Side-chain substitutions in a minibinder against a Cro/C1-type HTH domain protein

The site poses a mixed chemical problem: aromatic and aliphatic side chains that favor burial lie beside glutamates that need water or polar partners. The target is a Cro/C1-type HTH DNA-binding domain-containing protein from Desulfotignum phosphitoxidans DSM 13687, and the binder has 69 residues. All structures are computer models, and every effect on binding is predicted from them rather than measured.

Target sequence: MKGKNLYQALSEEFENDIEYKIEYKILEITEQICSVMKERQITRAELSRKLGTSKTAVTKMLDGSTNFTLRRLIKIADALEKEFDIHLTRDPGEGLI

Starting binder sequence: GPPAADLSPAERRRRAERHLEALRRVAHRFLRRKYLGVFGDEDGPTDEEALERDLEELERQLEEALANA

The binder's first helix runs from the target's nonpolar Y7, L10 and F14, past Y20 and Y24, to its acidic E28 and E31. The second helix meets target L6, Y7 and L10. Substitutions always refer to the binder. Each mutant is built on and compared with the baseline, the best design so far, which is initially the starting sequence.

The predicted affinity of the R25->H + A65->V mutant comes out about even with the baseline. In the first helix, R25 forms a salt bridge with target E23 and hydrogen bonds to the backbone of target D63 and G64. Histidine gives these up but still touches E23 and hydrogen bonds to it, while binder R29 loses its bridge to target E19. In the second helix, valine rests on target Y7 as alanine does. A polar partner for E23 may suffice here. The baseline stays.

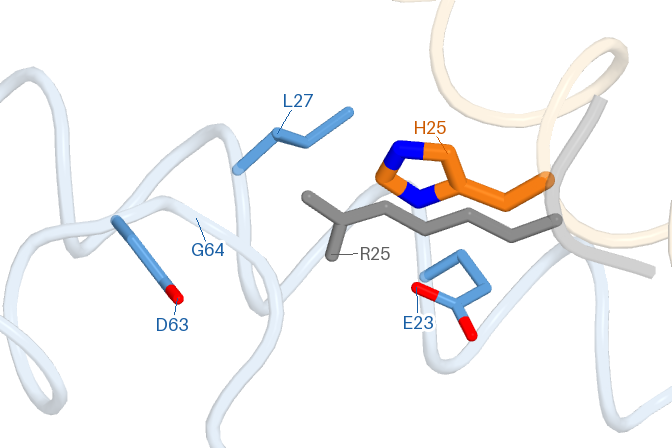
R25->H near target E23, L27, D63 and G64, with the old side chain gray, the new one orange and target residues blue. These views use one predicted model apiece and draw its polar contacts as dashes; a bond that most other predictions lack is treated as absent in the text.

Next to the baseline, the F30->R + Q61->E mutant is predicted to bind about equally well. Arginine keeps the contact that F30 makes with target F14 and adds salt bridges to target E13 and D17. Position 61, in the second helix, shifts its backbone hydrogen bonds from target G3 and L6 to L6 and Y7, and lies against N5 and Y7. Binder L58 loses touch with target L10. Gains and losses may cancel, and neither substitution is kept.

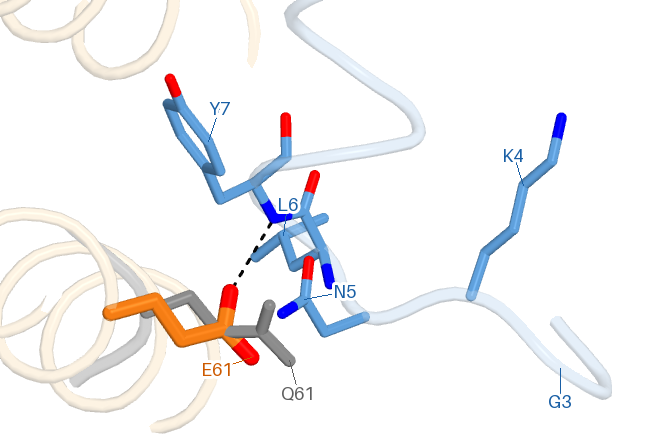
Q61->E beside target G3, K4, N5, L6 and Y7.

E11->Q + L55->I is expected to leave binding essentially as is. Neither position, in the first and second helices respectively, touches the target consistently before or after these conservative changes. Small shifts in contacts elsewhere bring no net gain, and the baseline is unchanged.

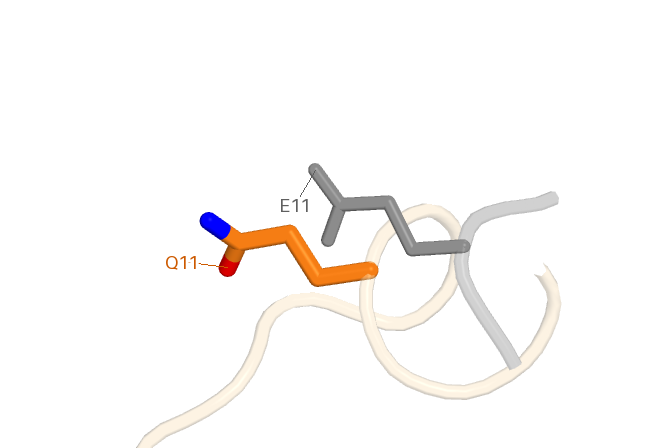
E11->Q, with no target residue near enough to be drawn.

A22->Q + L23->R + A65->S seems, in the models, to diminish affinity greatly. In the baseline, A22 fits against target Y20, E23 and Y24, L23 against target Y7, L10, S11 and F14, and A65 against target Y7. The mutant has no reliable bound structure, so its contacts are unknown. Crowding at 22 and a charge on the nonpolar surface facing 23 are both plausible causes. The set is discarded.

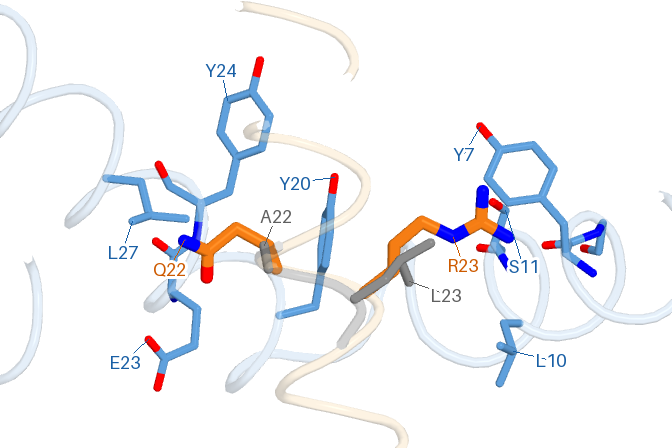
A22->Q + L23->R overlaid on the baseline pose, near target Y7, L10, S11, Y20, E23 and Y24.

For E21->H + V26->M + R29->Y, the computed verdict is strongly detrimental. These first-helix positions ordinarily place E21 on target L27, V26 among target F14, E19 and Y20, and R29 in salt bridges with target E19 and E23. The mutant cannot be placed with confidence. Tyrosine cannot replace the charge pairing, and methionine may be too long for the valine site, but the effects are not separable. None is retained.

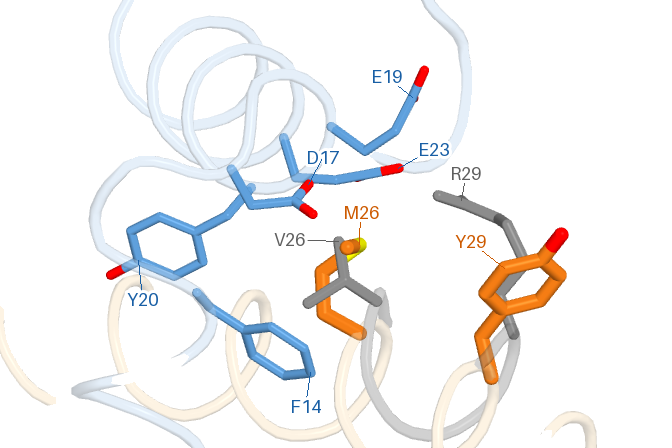
V26->M + R29->Y near target F14, D17, E19, Y20 and E23.

The predicted affinity of the R14->E + E21->M mutant comes out behind the baseline. R14, early in the first helix, pairs with target E31, and E21 contacts target L27. The mutant's binding geometry is uncertain. Charge reversal beside E31 could turn attraction into repulsion, whereas methionine is a chemically reasonable neighbor for leucine. The baseline stands.

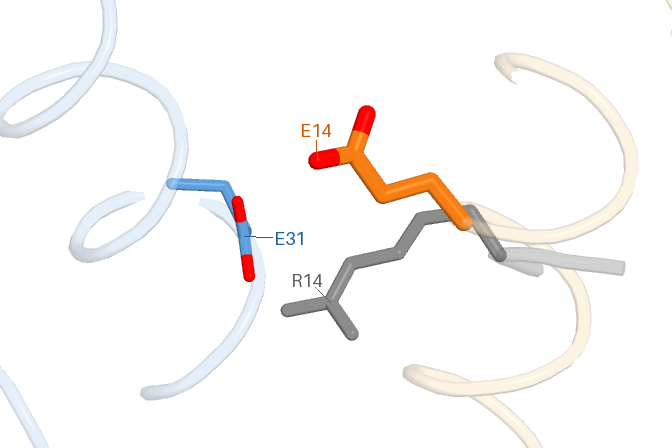
R14->E near target E31.

Next to the baseline, the R18->H + A27->H mutant is predicted to bind far worse. R18 hydrogen bonds to target Y24, lies along L27 and forms salt bridges with E28 and E31, while binder A27 only grazes target L10 and F14. No dependable complex emerges. Histidine probably lacks the reach and charge needed at 18, and may also crowd position 27. Both substitutions are dropped.

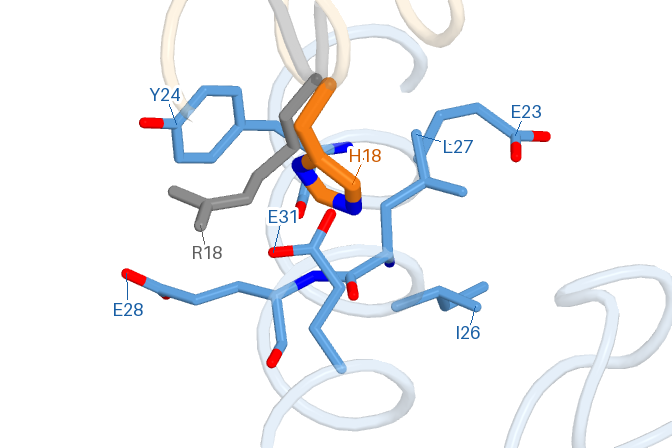
R18->H overlaid on the baseline pose, near target Y24, L27, E28 and E31.

E17->R + Q61->N + L62->M is expected to improve binding. Position 17, in the first helix, has no persistent contact in either form. N61 trades glutamine's backbone hydrogen bonds to target G3 and L6 for bonds to L6 and Y7, and lies against N5 and Y7. M62 reaches target Y7, which L62 does not, and binder L58 now meets that ring too. Binder D54 also gains target L6, and R25 gains target L27.

Fuller enclosure of Y7 may explain the gain, as may a more positive charge near an acidic target. E61 makes the same contacts as N61 in a mutant with no net benefit, so those alone are an incomplete explanation. All three substitutions enter the new baseline.

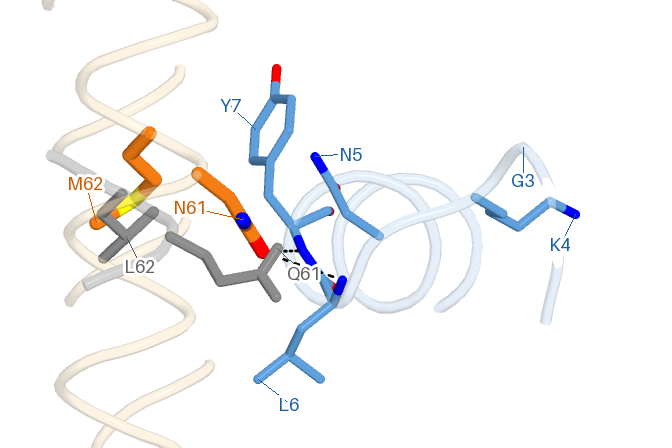
Q61->N + L62->M beside target N5, L6 and Y7.

R18->Y + A22->W seems, by prediction, to diminish affinity sharply. The pair removes the charge facing target E28 and E31 and puts a bulky indole where a methyl group meets target Y20, E23 and Y24. The models settle on no convincing arrangement. Lost salt bridges and steric interference could both contribute, and the pair is set aside.

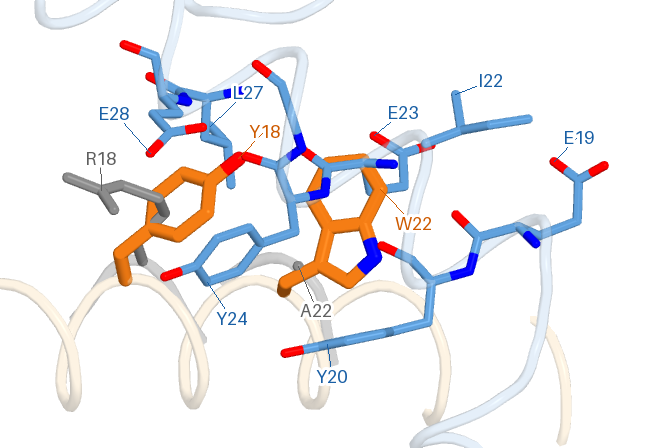
R18->Y + A22->W overlaid on the baseline pose, near target Y20, E23, Y24, L27 and E28.

The computed verdict on R15->N + R25->E + V26->L is severely detrimental. R15 only brushes target Y24, but R25 pairs with target E23, and V26 nestles against target F14, E19 and Y20. The mutant's placement is unresolved. Since a mutant with histidine at 25 is tolerated, repulsion from E23 is a likelier problem than the loss of arginine itself. The larger leucine may add crowding. The baseline is kept.

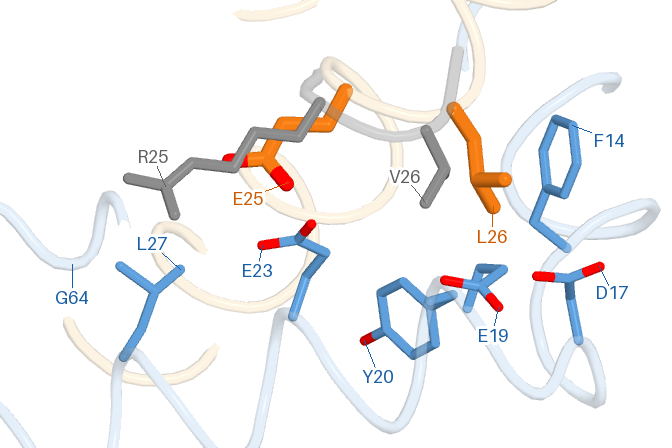
R25->E + V26->L overlaid on the baseline pose, near target F14, E19, Y20 and E23.

The predicted affinity of the E21->M + L23->F + F30->M mutant comes out roughly level with the baseline. M21 keeps the contact with target L27. F23 covers target Y7, S11 and F14, as leucine does, and adds L10, while M30 stays on target L10 and F14. Elsewhere, binder H19 loses a hydrogen bond to target S11, and binder L58 moves from target L10 to L6. This surface appears to accept several nonpolar shapes, and the tolerance of M21 points to R14->E as the likelier cause of the earlier loss. Nothing is carried forward.

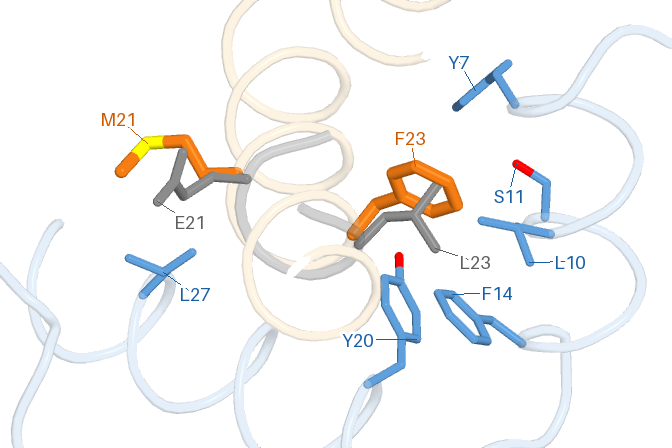
E21->M + L23->F near target Y7, L10, S11, F14 and L27.

Next to the baseline, the A22->L + L58->A mutant is predicted to bind much more weakly. It enlarges the side chain facing target Y20, E23 and Y24 and trims the second-helix leucine that covers target Y7 and L10. No trustworthy bound model results. Glutamine, tryptophan and leucine at 22 all accompany large losses, suggesting limited room, although none is tested alone and the missing leucine at 58 may matter too. The mutant is rejected.

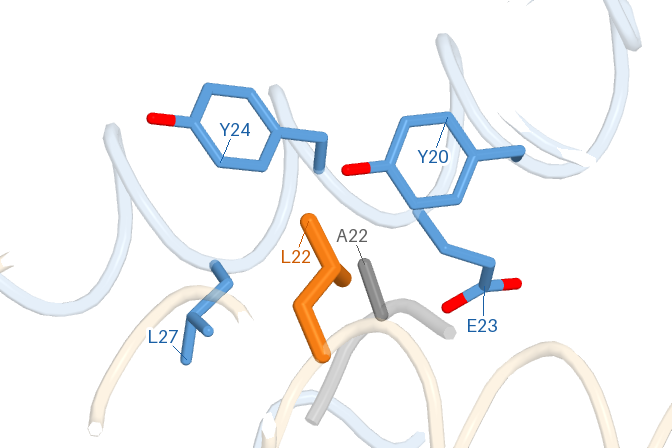
A22->L near target Y20, E23, Y24 and L27.

R18->Y + N61->F is expected to weaken binding greatly. Y18 lies against target Y24, L27, E28 and E31 and hydrogen bonds to E31, but arginine's salt bridges and its bond to Y24 are gone. F61 touches target Y7 but loses N5 and the hydrogen bonds to the target backbone. Aromatic contact appears to be a poor exchange for these polar interactions, though the loss cannot be apportioned. The baseline holds.

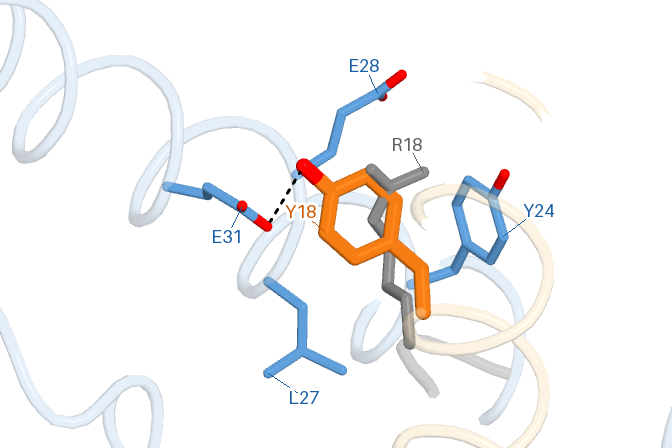
R18->Y beside target Y24, L27, E28 and E31.

G1->S + F30->Y seems to enhance the modelled affinity. Position 1, at the flexible terminus, has no lasting target contact either way. Y30 lies on target L10 and F14 just as phenylalanine does. Its hydroxyl might suit the edge of this nonpolar patch, but the contacts do not explain the gain. Both substitutions join the baseline.

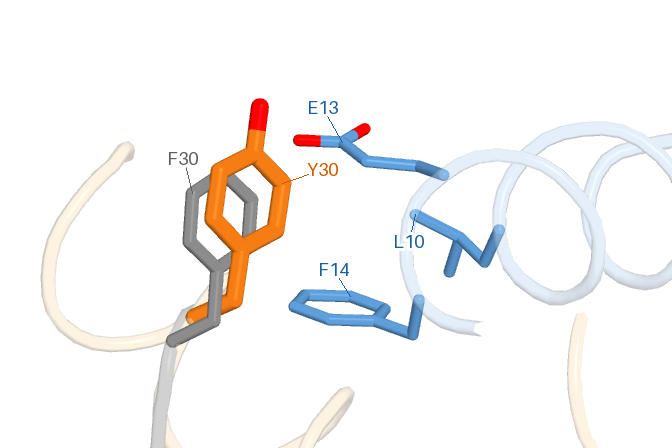
F30->Y beside target L10, E13 and F14.

For A16->M, the computed verdict is beneficial. Alanine at this first-helix position makes no regular contact, while the longer methionine just reaches target Y7. The improvement belongs to this single substitution and may reflect extra cover for the ring, although so light a contact leaves the mechanism uncertain. M16 is adopted.

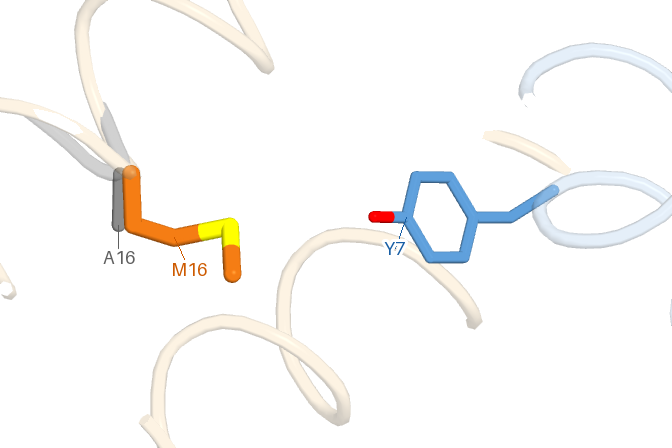
A16->M near target Y7.

The predicted affinity of the P2->I + V38->E + T46->P mutant comes out about even with the baseline. All three positions lie in loops and form no stable target contact before or after, which is consistent with the neutral result. They are not retained.

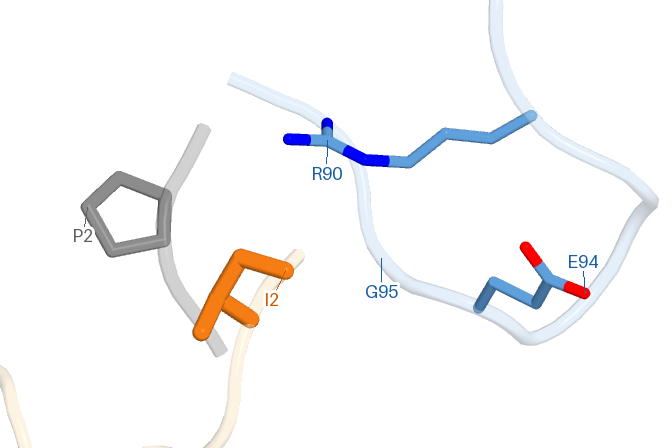
P2->I with target R90, E94 and G95.

The best design overall carries G1->S + A16->M + E17->R + F30->Y + Q61->N + L62->M. It is predicted to bind far better than the starting design, with a confidently modelled interface.

Final binder sequence: SPPAADLSPAERRRRMRRHLEALRRVAHRYLRRKYLGVFGDEDGPTDEEALERDLEELERNMEEALANA

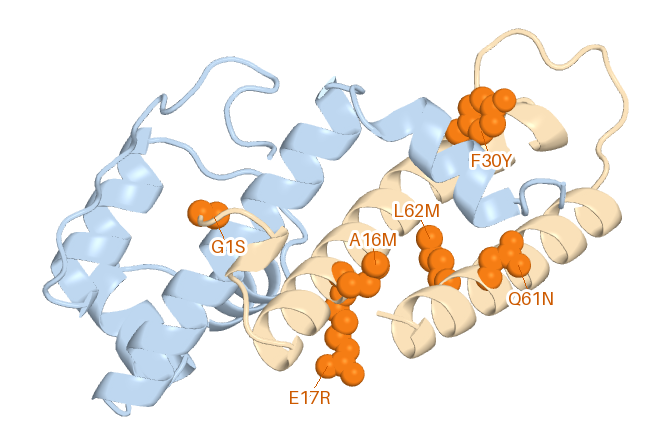
The final complex, with the target pale blue, the binder pale orange and side chains that differ from the start as orange spheres.

The predictions favor a binder that surrounds target Y7 with nonpolar side chains, here L20, L23, L58, M62 and A65, with M16 at the margin. They favor a hydrophobic residue at 23 and tyrosine at 30 over the target's F14 patch, a polar residue such as asparagine at 61 for the target's L6 and Y7 backbone, and H19 hydrogen bonding to target Y7, S11 and Y20. The acidic side is best met by arginine at 18 for target E28 and E31, and by arginine at 29 and arginine or histidine at 25 for target E23. Alanine at 22 and valine at 26 appear suited to the close approach around target Y20.

With the caveat that all the losses come from combined substitutions, the predictions argue against enlarging 22 or 26, trimming 58, placing a charge at 23, putting acids at 14 or 25, and exchanging the polar side chains at 18, 29 or 61 for aromatic rings.